Mutating a nanobody against the ribonuclease P protein component

The target is the ribonuclease P protein component from a Flavobacteriales bacterium: MATFRKHEHLCRRLLIQEVFTTGRAVHDHPFKLVGKKLALPTVAPAQVAFSVPKRGMKRAVDRNRIKRLMREAYRQNKPNLYERLGTEGLQYAWLLIYQGKAGITYSEVEQKISRSLDRWMKEHG

The starting nanobody, numbered sequentially rather than by an antibody scheme: EVQLLESGGGEVQPGGSLRLSCAASGFLSNIDRESWYRQAPGKQREWVSVIASEGNTRYAESVKGRFTISRDNAKNTLYLQMSSLRAEDTAVYYCAKAVVDSRGQYREYWGQGTLVTVKP

This is the structural model for those sequences.
Amino acid sequence: MATFRKHEHLCRRLLIQEVFTTGRAVHDHPFKLVGKKLALPTVAPAQVAFSVPKRGMKRAVDRNRIKRLMREAYRQNKPNLYERLGTEGLQYAWLLIYQGKAGITYSEVEQKISRSLDRWMKEHG
Amino acid sequence: EVQLLESGGGEVQPGGSLRLSCAASGFLSNIDRESWYRQAPGKQREWVSVIASEGNTRYAESVKGRFTISRDNAKNTLYLQMSSLRAEDTAVYYCAKAVVDSRGQYREYWGQGTLVTVKP
């Protein structure tokens, strides 16, 4: 079973800001994936943060549900992703932003996240 | 549980050299990368160098050309050769290893650190 450990979570404010402001993006509505190759404070191949902006989704219960779906989809994608990351000794930081409505299904979340990560790696990896 | 132990730290004059070693207490399979990090007083821990599983090496810009990472698989030991040391290199140096298995599961191992002091 895939896991998502604390050291794989992008949680430093300055790193999140750097990714958001200078990272490279792929767009696949309702998702935006912003990423950057940079040194991380942990030895993890990557760190990721999940964002559901309050402006687009007022209820915290809805935002928390979407974050849980994104986290699970990322977790399931992680084995294939990490296989691709290890060969050059690089580290990656991602910010995954959901800009859609509350009713999205897990199947759509998983499909879009998988495609976004693959596309990001092909275009910017 | 495998443990990492750094050695080779100490005091040195500017321009001097030190070689850090990182011995592992047991065998680790599926090592994805092996790295050195450092932490100066009052600062956040920063990446110094990495050697990837296939042998590629990378260095932080601040140490490029002065530090060399290497490993001896027979001795199960990671090294950091440091030369042309400067006062800003003063820090506790940590070795770290990432293990990523075929299922993509991640583990990390860290040493306790060895102090390098470059006297002004």
């Amino acid at each position: 079973m895939a896991t998502f450990r604390k050291h794989e979570h992008l949680c430093r404010r300055l790193l999140i800001q750097e990714v958001f402001t200078t990272g490279r993006a792929v767009h696949d509505h309702p998702f935006k994936l912003v990423g950057k190759k940079l040194a991380l404070p942990t030895v993890a191949p990557a760190q990721v943060a999940f964002s559901v902006p309050k402006r687009g989704m007022k209820r915290a219960v809805d935002r928390n549900r979407i974050k849980r779906l994104m986290r699970e989809a990322y977790r399931q994608n992680k084995p294939n992703l990490y296989e691709r990351l290890g060969t050059e000794g690089l580290q990656y930081a991602w910010l995954l932003i959901y800009q859609g409505k509350a009713g999205i299904t897990y199947s759509e979340v998983e499909q879009k996240i998988s495609r976004s990560l693959d596309r990001w790696m092909k275009e910017h990896g | 549980e495998v443990q990492l132990l750094e050695s080779g730290g100490g005091e040195v004059q500017p321009g001097g050299s030190l070689r850090l070693s990182c011995a592992a207490s047991g065998f680790l399979s599926n090592i994805d990368r092996e790295s050195w990090y450092r932490q100066a007083p009052g600062k956040q821990r920063e990446w110094v160098s990495v050697i990837a599983s296939e042998g590629n090496t990378r260095y932080a810009e601040s140490v490029k050309g002065r530090f060399t990472i290497s490993r001896d698989n027979a001795k199960n030991t990671l090294y950091l050769q440091m030369s042309s040391l400067r006062a800003e290199d003063t820090a506790v140096y940590y070795c770290a290893k990432a293990v990523v298995d075929s299922r993509g599961q991640y583990r990390e191992y860290w040493g306790q650190g060895t102090l390098v002091t470059v006297k002004p």

All structures and outcomes here are computed predictions, untested by experiment.

Q: Round 1 changes the nanobody's CDR2. Is E54S an upgrade?

A: Yes, a predicted upgrade. Glutamate only rests against target T87, whereas serine also hydrogen bonds to its backbone. A short hydroxyl side chain probably suits this target loop better. Elsewhere, binder A52 gains contact with target E88, and binder Y37 loses its bond to the target L40 backbone. This variant becomes the reference, the design on which further mutations are made and judged.

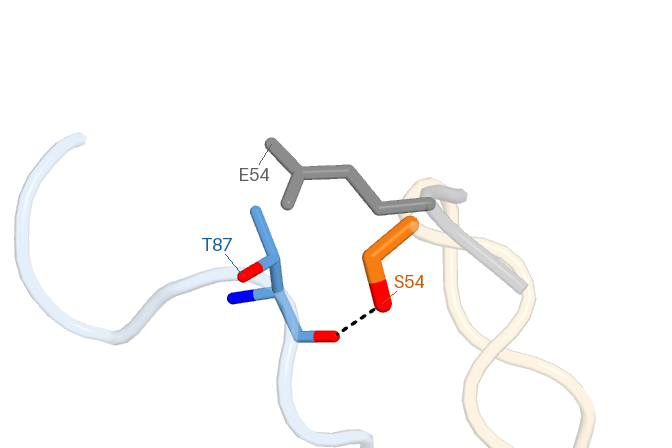
E54S beside target T87, with the old side chain gray, the new one orange and the target blue. In every panel, a dashed line is a polar contact in that particular model; the discussion ignores those that don't recur across predictions.

Q: In round 2, is binding gained or reduced with S54T?

A: Neither; predicted binding is about the same. Threonine also offers a hydroxyl and keeps both the packing and the hydrogen bond to target T87, so there seems to be room for its extra methyl. The reference keeps serine.

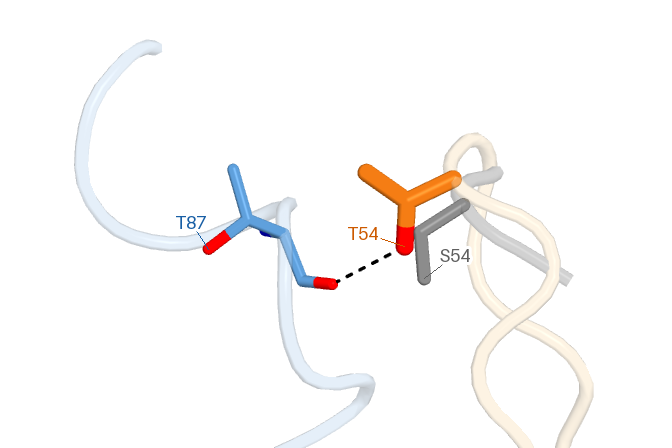
S54T beside target T87.

Q: Round 3 moves to CDR3. Determine whether E108T retains, exceeds or falls short of the reference's binding.

A: It falls far short in the prediction. Binder E108 hydrogen bonds to target H7 and lies against H7 and V43. The threonine variant cannot be placed reliably, so its contacts are unknown, but the histidine may need a carboxylate partner.

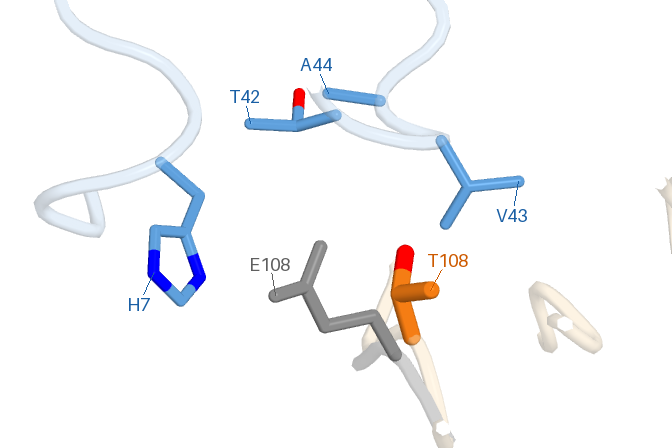
E108T laid onto the reference pose, near target H7, T42, V43 and A44.

Q: In round 4, does R103Y in CDR3 do anything to binding at all?

A: Not really, it is modelled as neutral. Arginine only grazes target M1, A2 and P79. The tyrosine variant forms a hydrogen bond with A2, but between backbones, which requires no aromatic ring. R103 stays.

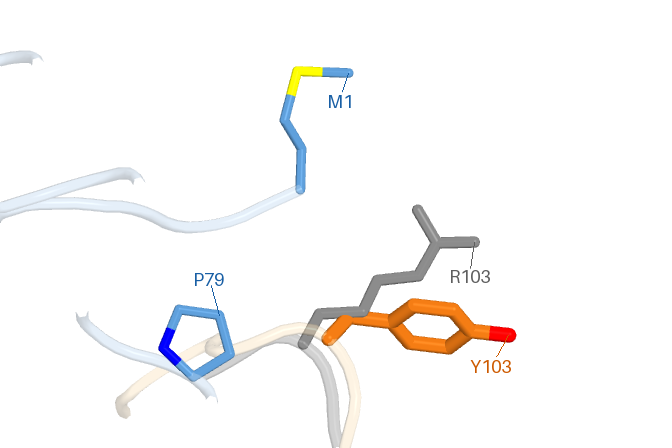
R103Y near target M1 and P79.

Q: If we make A98W in CDR3 for round 5, do we lose affinity?

A: Yes, predicted affinity falls sharply. Alanine sits against target V43, and with tryptophan no dependable complex emerges. A space that suits a methyl group probably cannot hold an indole.

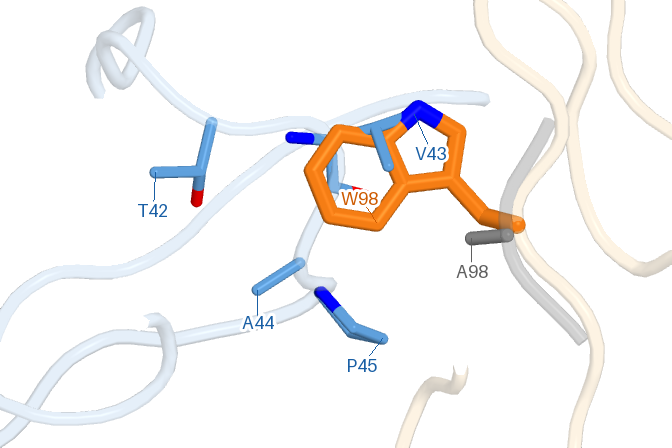
A98W laid onto the reference pose, near target T42, V43, A44 and P45.

Q: Round 6 returns to CDR2. Is R58I an upgrade?

A: No, more of a predicted sidegrade. Isoleucine preserves the packing against target G89 and L90 but gives up arginine's hydrogen bond to the E88 backbone. Binder V50 also loses contact with target G89, and binder N56 its bond to E88. Aliphatic packing may be what matters most at position 58. The reference is unchanged.

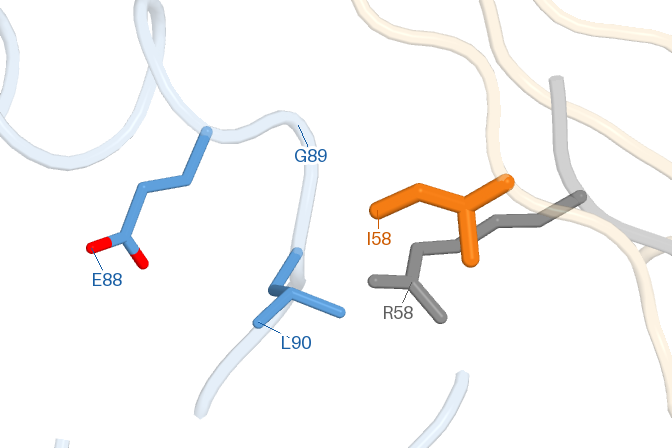
R58I beside target E88, G89 and L90.

Q: In round 7, is binding gained or reduced with S102Q in CDR3?

A: Neither; it is expected to hold steady. Both side chains merely brush target P79, suggesting a position at the rim of the interface. S102 stays.

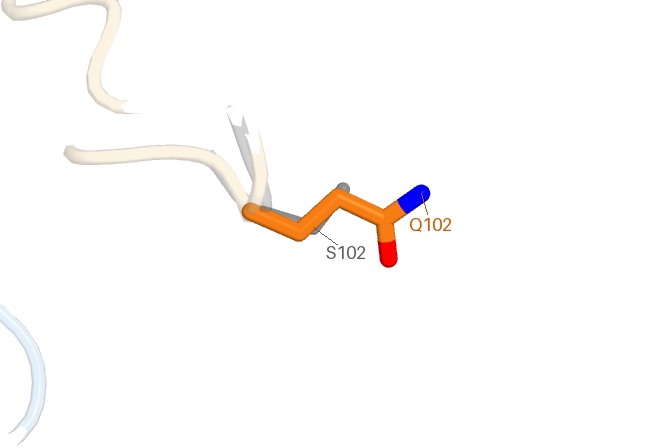
S102Q, with no target residue close enough to draw.

Q: For round 8, determine whether E108D in CDR3 retains, exceeds or falls short of the reference's binding.

A: It is predicted to exceed it. Aspartate keeps the hydrogen bond and packing with target H7 while letting go of V43. Binder W110 now meets V43, and binder Y37 regains its bond to the target L40 backbone. The shorter acid may let its neighbors settle closer while supplying the carboxylate that threonine lacks. E108D joins the reference.

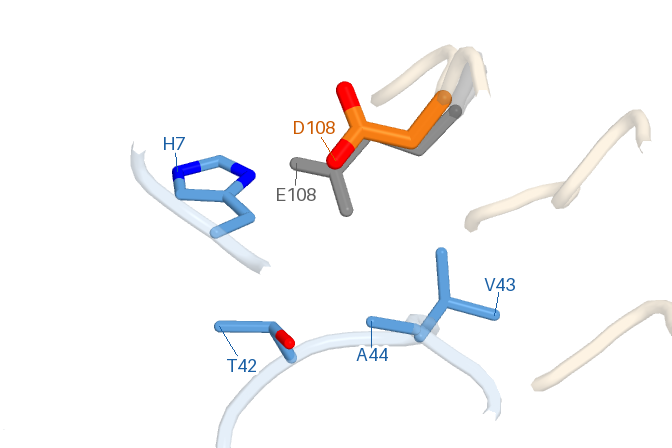
E108D near target H7, T42, V43 and A44.

Q: In round 9, does Y106T in CDR3 do anything to binding?

A: Yes, it greatly weakens modelled binding. Tyrosine spans target R5, H7, E8, V43, A44 and P45, bonding to the A44 backbone through its hydroxyl and to R5 through its own backbone. Threonine gives no trustworthy pose and is probably too small to bridge these two stretches of the target.

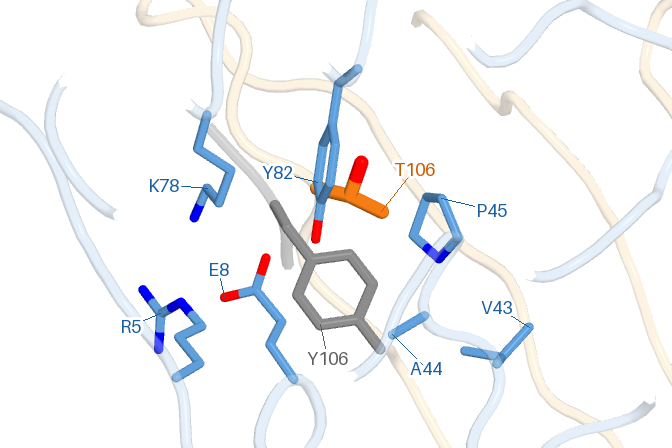
Y106T laid onto the reference pose, among target residues including R5, E8, A44 and P45.

Q: If we make D32L in CDR1 for round 10, do we lose affinity?

A: Yes, computed affinity drops steeply. Aspartate hardly reaches target P45, while leucine presses against P45 and Y82, and binder R33 and S53 add contacts. However, binder V100 loses target Y82 and binder Y106 loses target V43. Leucine may displace CDR3, though the contacts alone do not explain so large a drop.

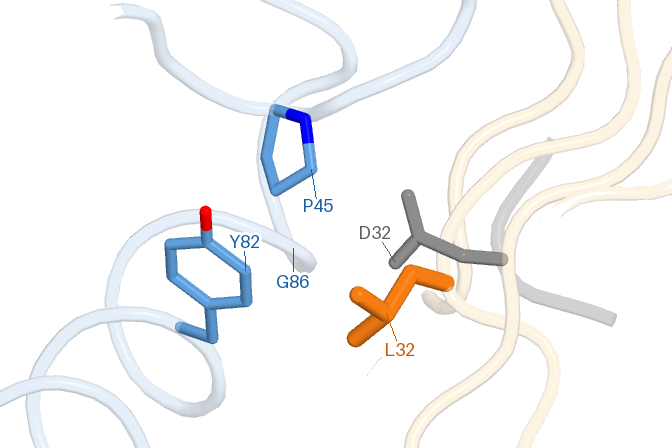
D32L near target P45, Y82 and G86.

Q: In round 11, is S54I in CDR2 an upgrade?

A: No, a large predicted downgrade. In the current reference, serine hydrogen bonds to the target T87 backbone and to E88; with isoleucine the binding mode is uncertain. Since threonine is also branched and is tolerated, the likely trouble is nonpolar bulk with no hydrogen-bonding group.

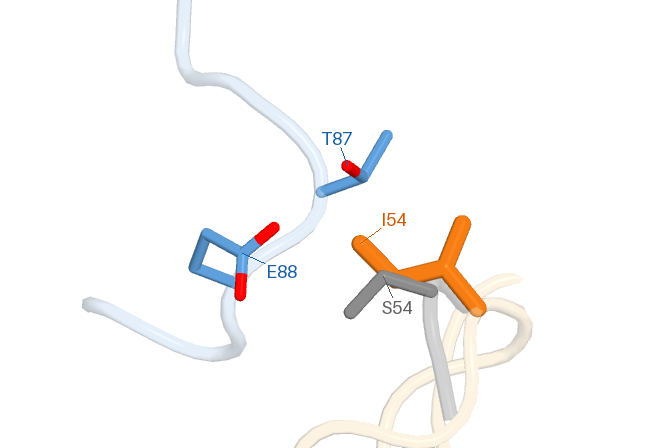
S54I laid onto the reference pose, beside target T87 and E88.

Q: In round 12, is binding gained or reduced with Y106L in CDR3?

A: Reduced, according to the prediction. Leucine still lies against target A44 and P45 but loses tyrosine's hydrogen bonds and its reach to R5, H7, E8 and V43. Binder A96 also parts from V43. The penalty is milder than with threonine, suggesting that hydrophobic bulk does part of the ring's job.

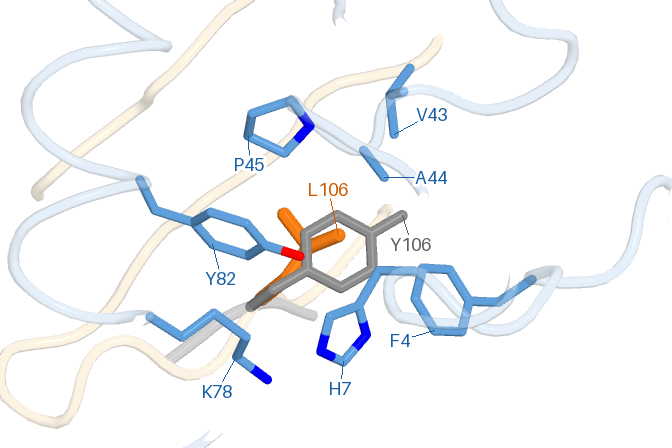
Y106L among target residues including H7, V43, A44 and P45.

Q: For round 13, determine whether R58W in CDR2 retains, exceeds or falls short of the reference's binding.

A: Its expected binding falls far short. Arginine bonds to the target E88 backbone and lies along G89 and L90, whereas tryptophan yields no convincing arrangement. Isoleucine manages without that bond, so the broad, rigid ring is the likelier problem.

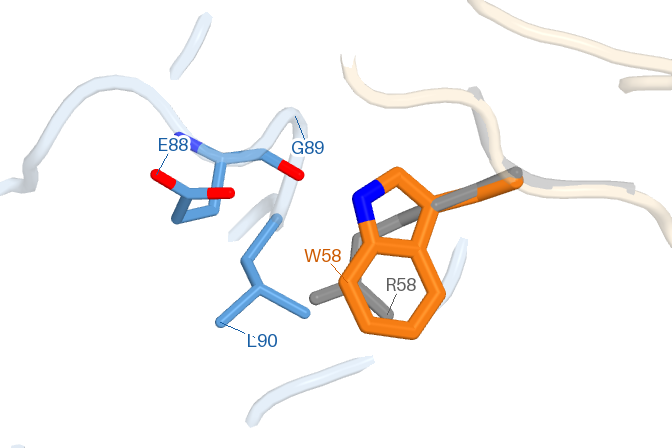
R58W laid onto the reference pose, beside target E88, G89 and L90.

Q: In round 14, does R103M in CDR3 affect binding at all?

A: Not really, the prediction is neutral. Arginine skims target M1 and P79, and methionine skims only P79. As with tyrosine, the positive charge appears dispensable. R103 stays.

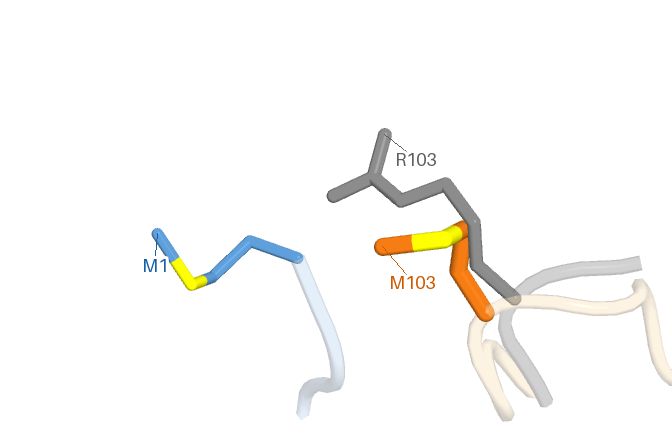
R103M near target M1.

Q: If we make V50T in CDR2 for round 15, do we lose affinity?

A: No, predicted affinity is kept. Both residues make only faint contact with target G89, and binder N56 gains packing against target E88. Threonine's similar shape probably makes the exchange easy. The reference keeps valine.

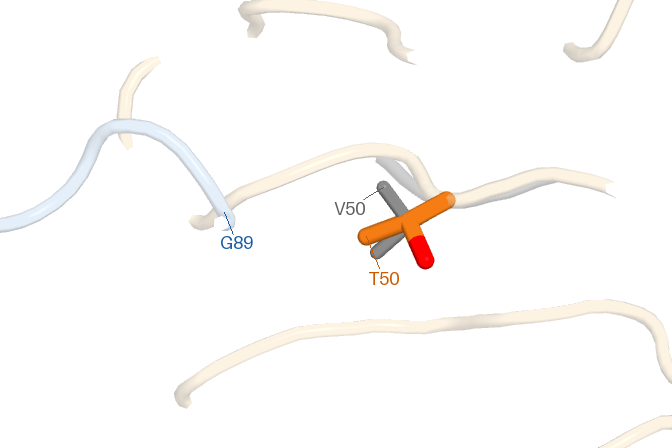
V50T near target G89.

Q: In round 16, is S35D in CDR1 an upgrade?

A: No, it is modelled as a severe downgrade. Serine lightly touches target V43, and the aspartate variant has no reliable placement. So slight a contact explains little, but burying a charge beside a nonpolar valine could be costly.

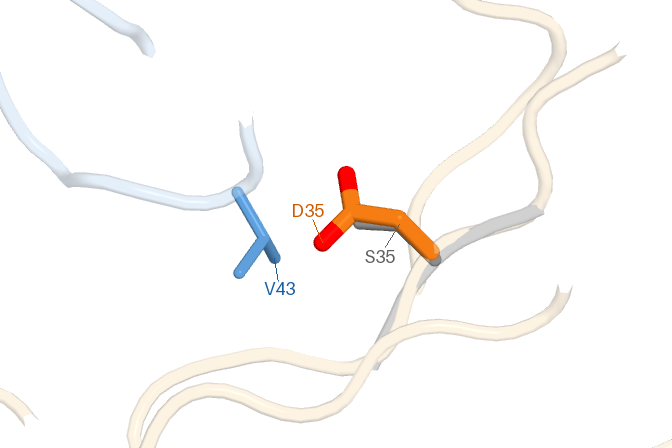
S35D laid onto the reference pose, near target V43.

Q: In round 17, is binding gained or reduced with D101T in CDR3?

A: Gained, by prediction. Neither residue holds a steady contact with the target, so the effect is probably indirect, through the shape of the loop. Binder R103 and G104 gain backbone-to-backbone hydrogen bonds with target A2 and T3, respectively. Meanwhile, binder N56 trades its bond to target E88 for packing, and binder Y106 loses target V43. D101T joins the reference.

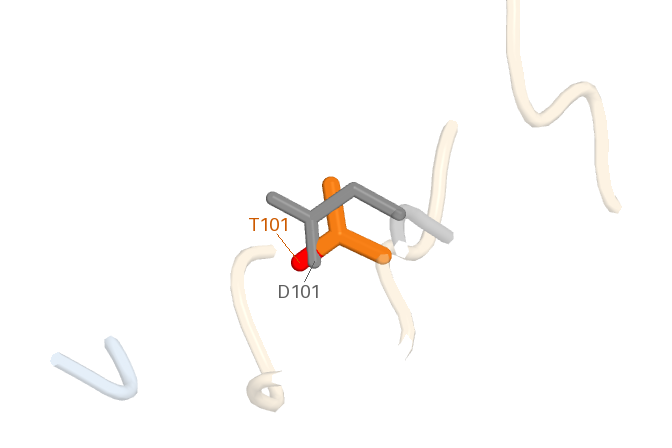
D101T, with no target residue close enough to draw.

Q: For round 18, determine whether G104S in CDR3 retains, exceeds or falls short of the reference's binding.

A: Computed binding falls far short. Glycine's backbone bonds to target T3 and K78, while serine only rests against P79. Binder R103 loses its bond to target A2, binder Q44 its bond to target R12, and binder R58 its contact with target G89. The loop may need a backbone shape or a close approach that glycine allows.

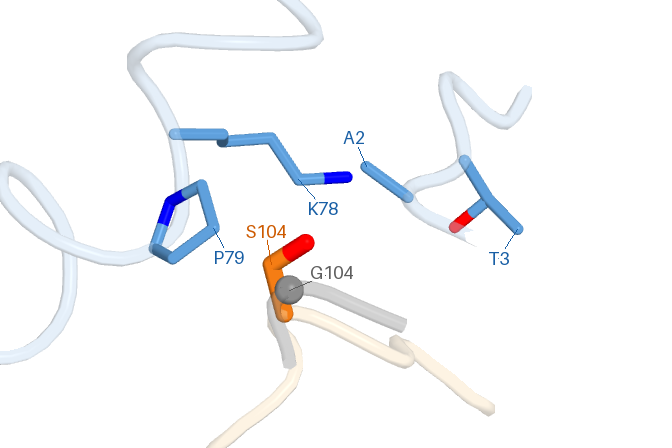
G104S near target A2, T3, K78 and P79.

The best design of the series carries E54S, D101T and E108D. It has a confidently modelled interface and is predicted to bind far better than the start.

Its sequence: EVQLLESGGGEVQPGGSLRLSCAASGFLSNIDRESWYRQAPGKQREWVSVIASSGNTRYAESVKGRFTISRDNAKNTLYLQMSSLRAEDTAVYYCAKAVVTSRGQYRDYWGQGTLVTVKP

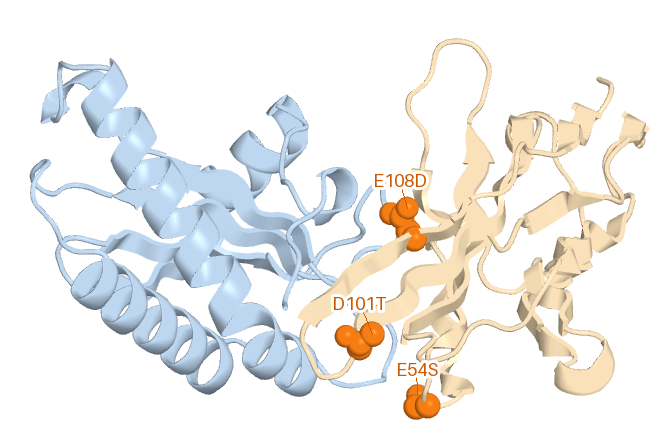
The final complex, with the target pale blue, the binder pale orange and the side chains that differ from the start as orange spheres.

The predictions favor a binder that grips the target's A39 to P45 loop, its T87 to L90 loop and its N-terminal stretch together. In CDR3, they favor tyrosine at 106 to bridge target R5 and A44, a short acid at 108 facing target H7, alanine at 98 against target V43, and glycine at 104 for backbone pairing, apparently helped by threonine at 101. In CDR2, they favor a small hydroxyl residue at 54, and arginine or isoleucine at 58. Binder R33 and framework Y37 also bond to the target's backbone, though no round tests them.

Binder positions 50, 102 and 103 accept the mutations tried without benefit. The changes to avoid are tryptophan at 58 or 98, isoleucine at 54, smaller residues at 106, threonine at 108, serine at 104, leucine at 32 and aspartate at 35.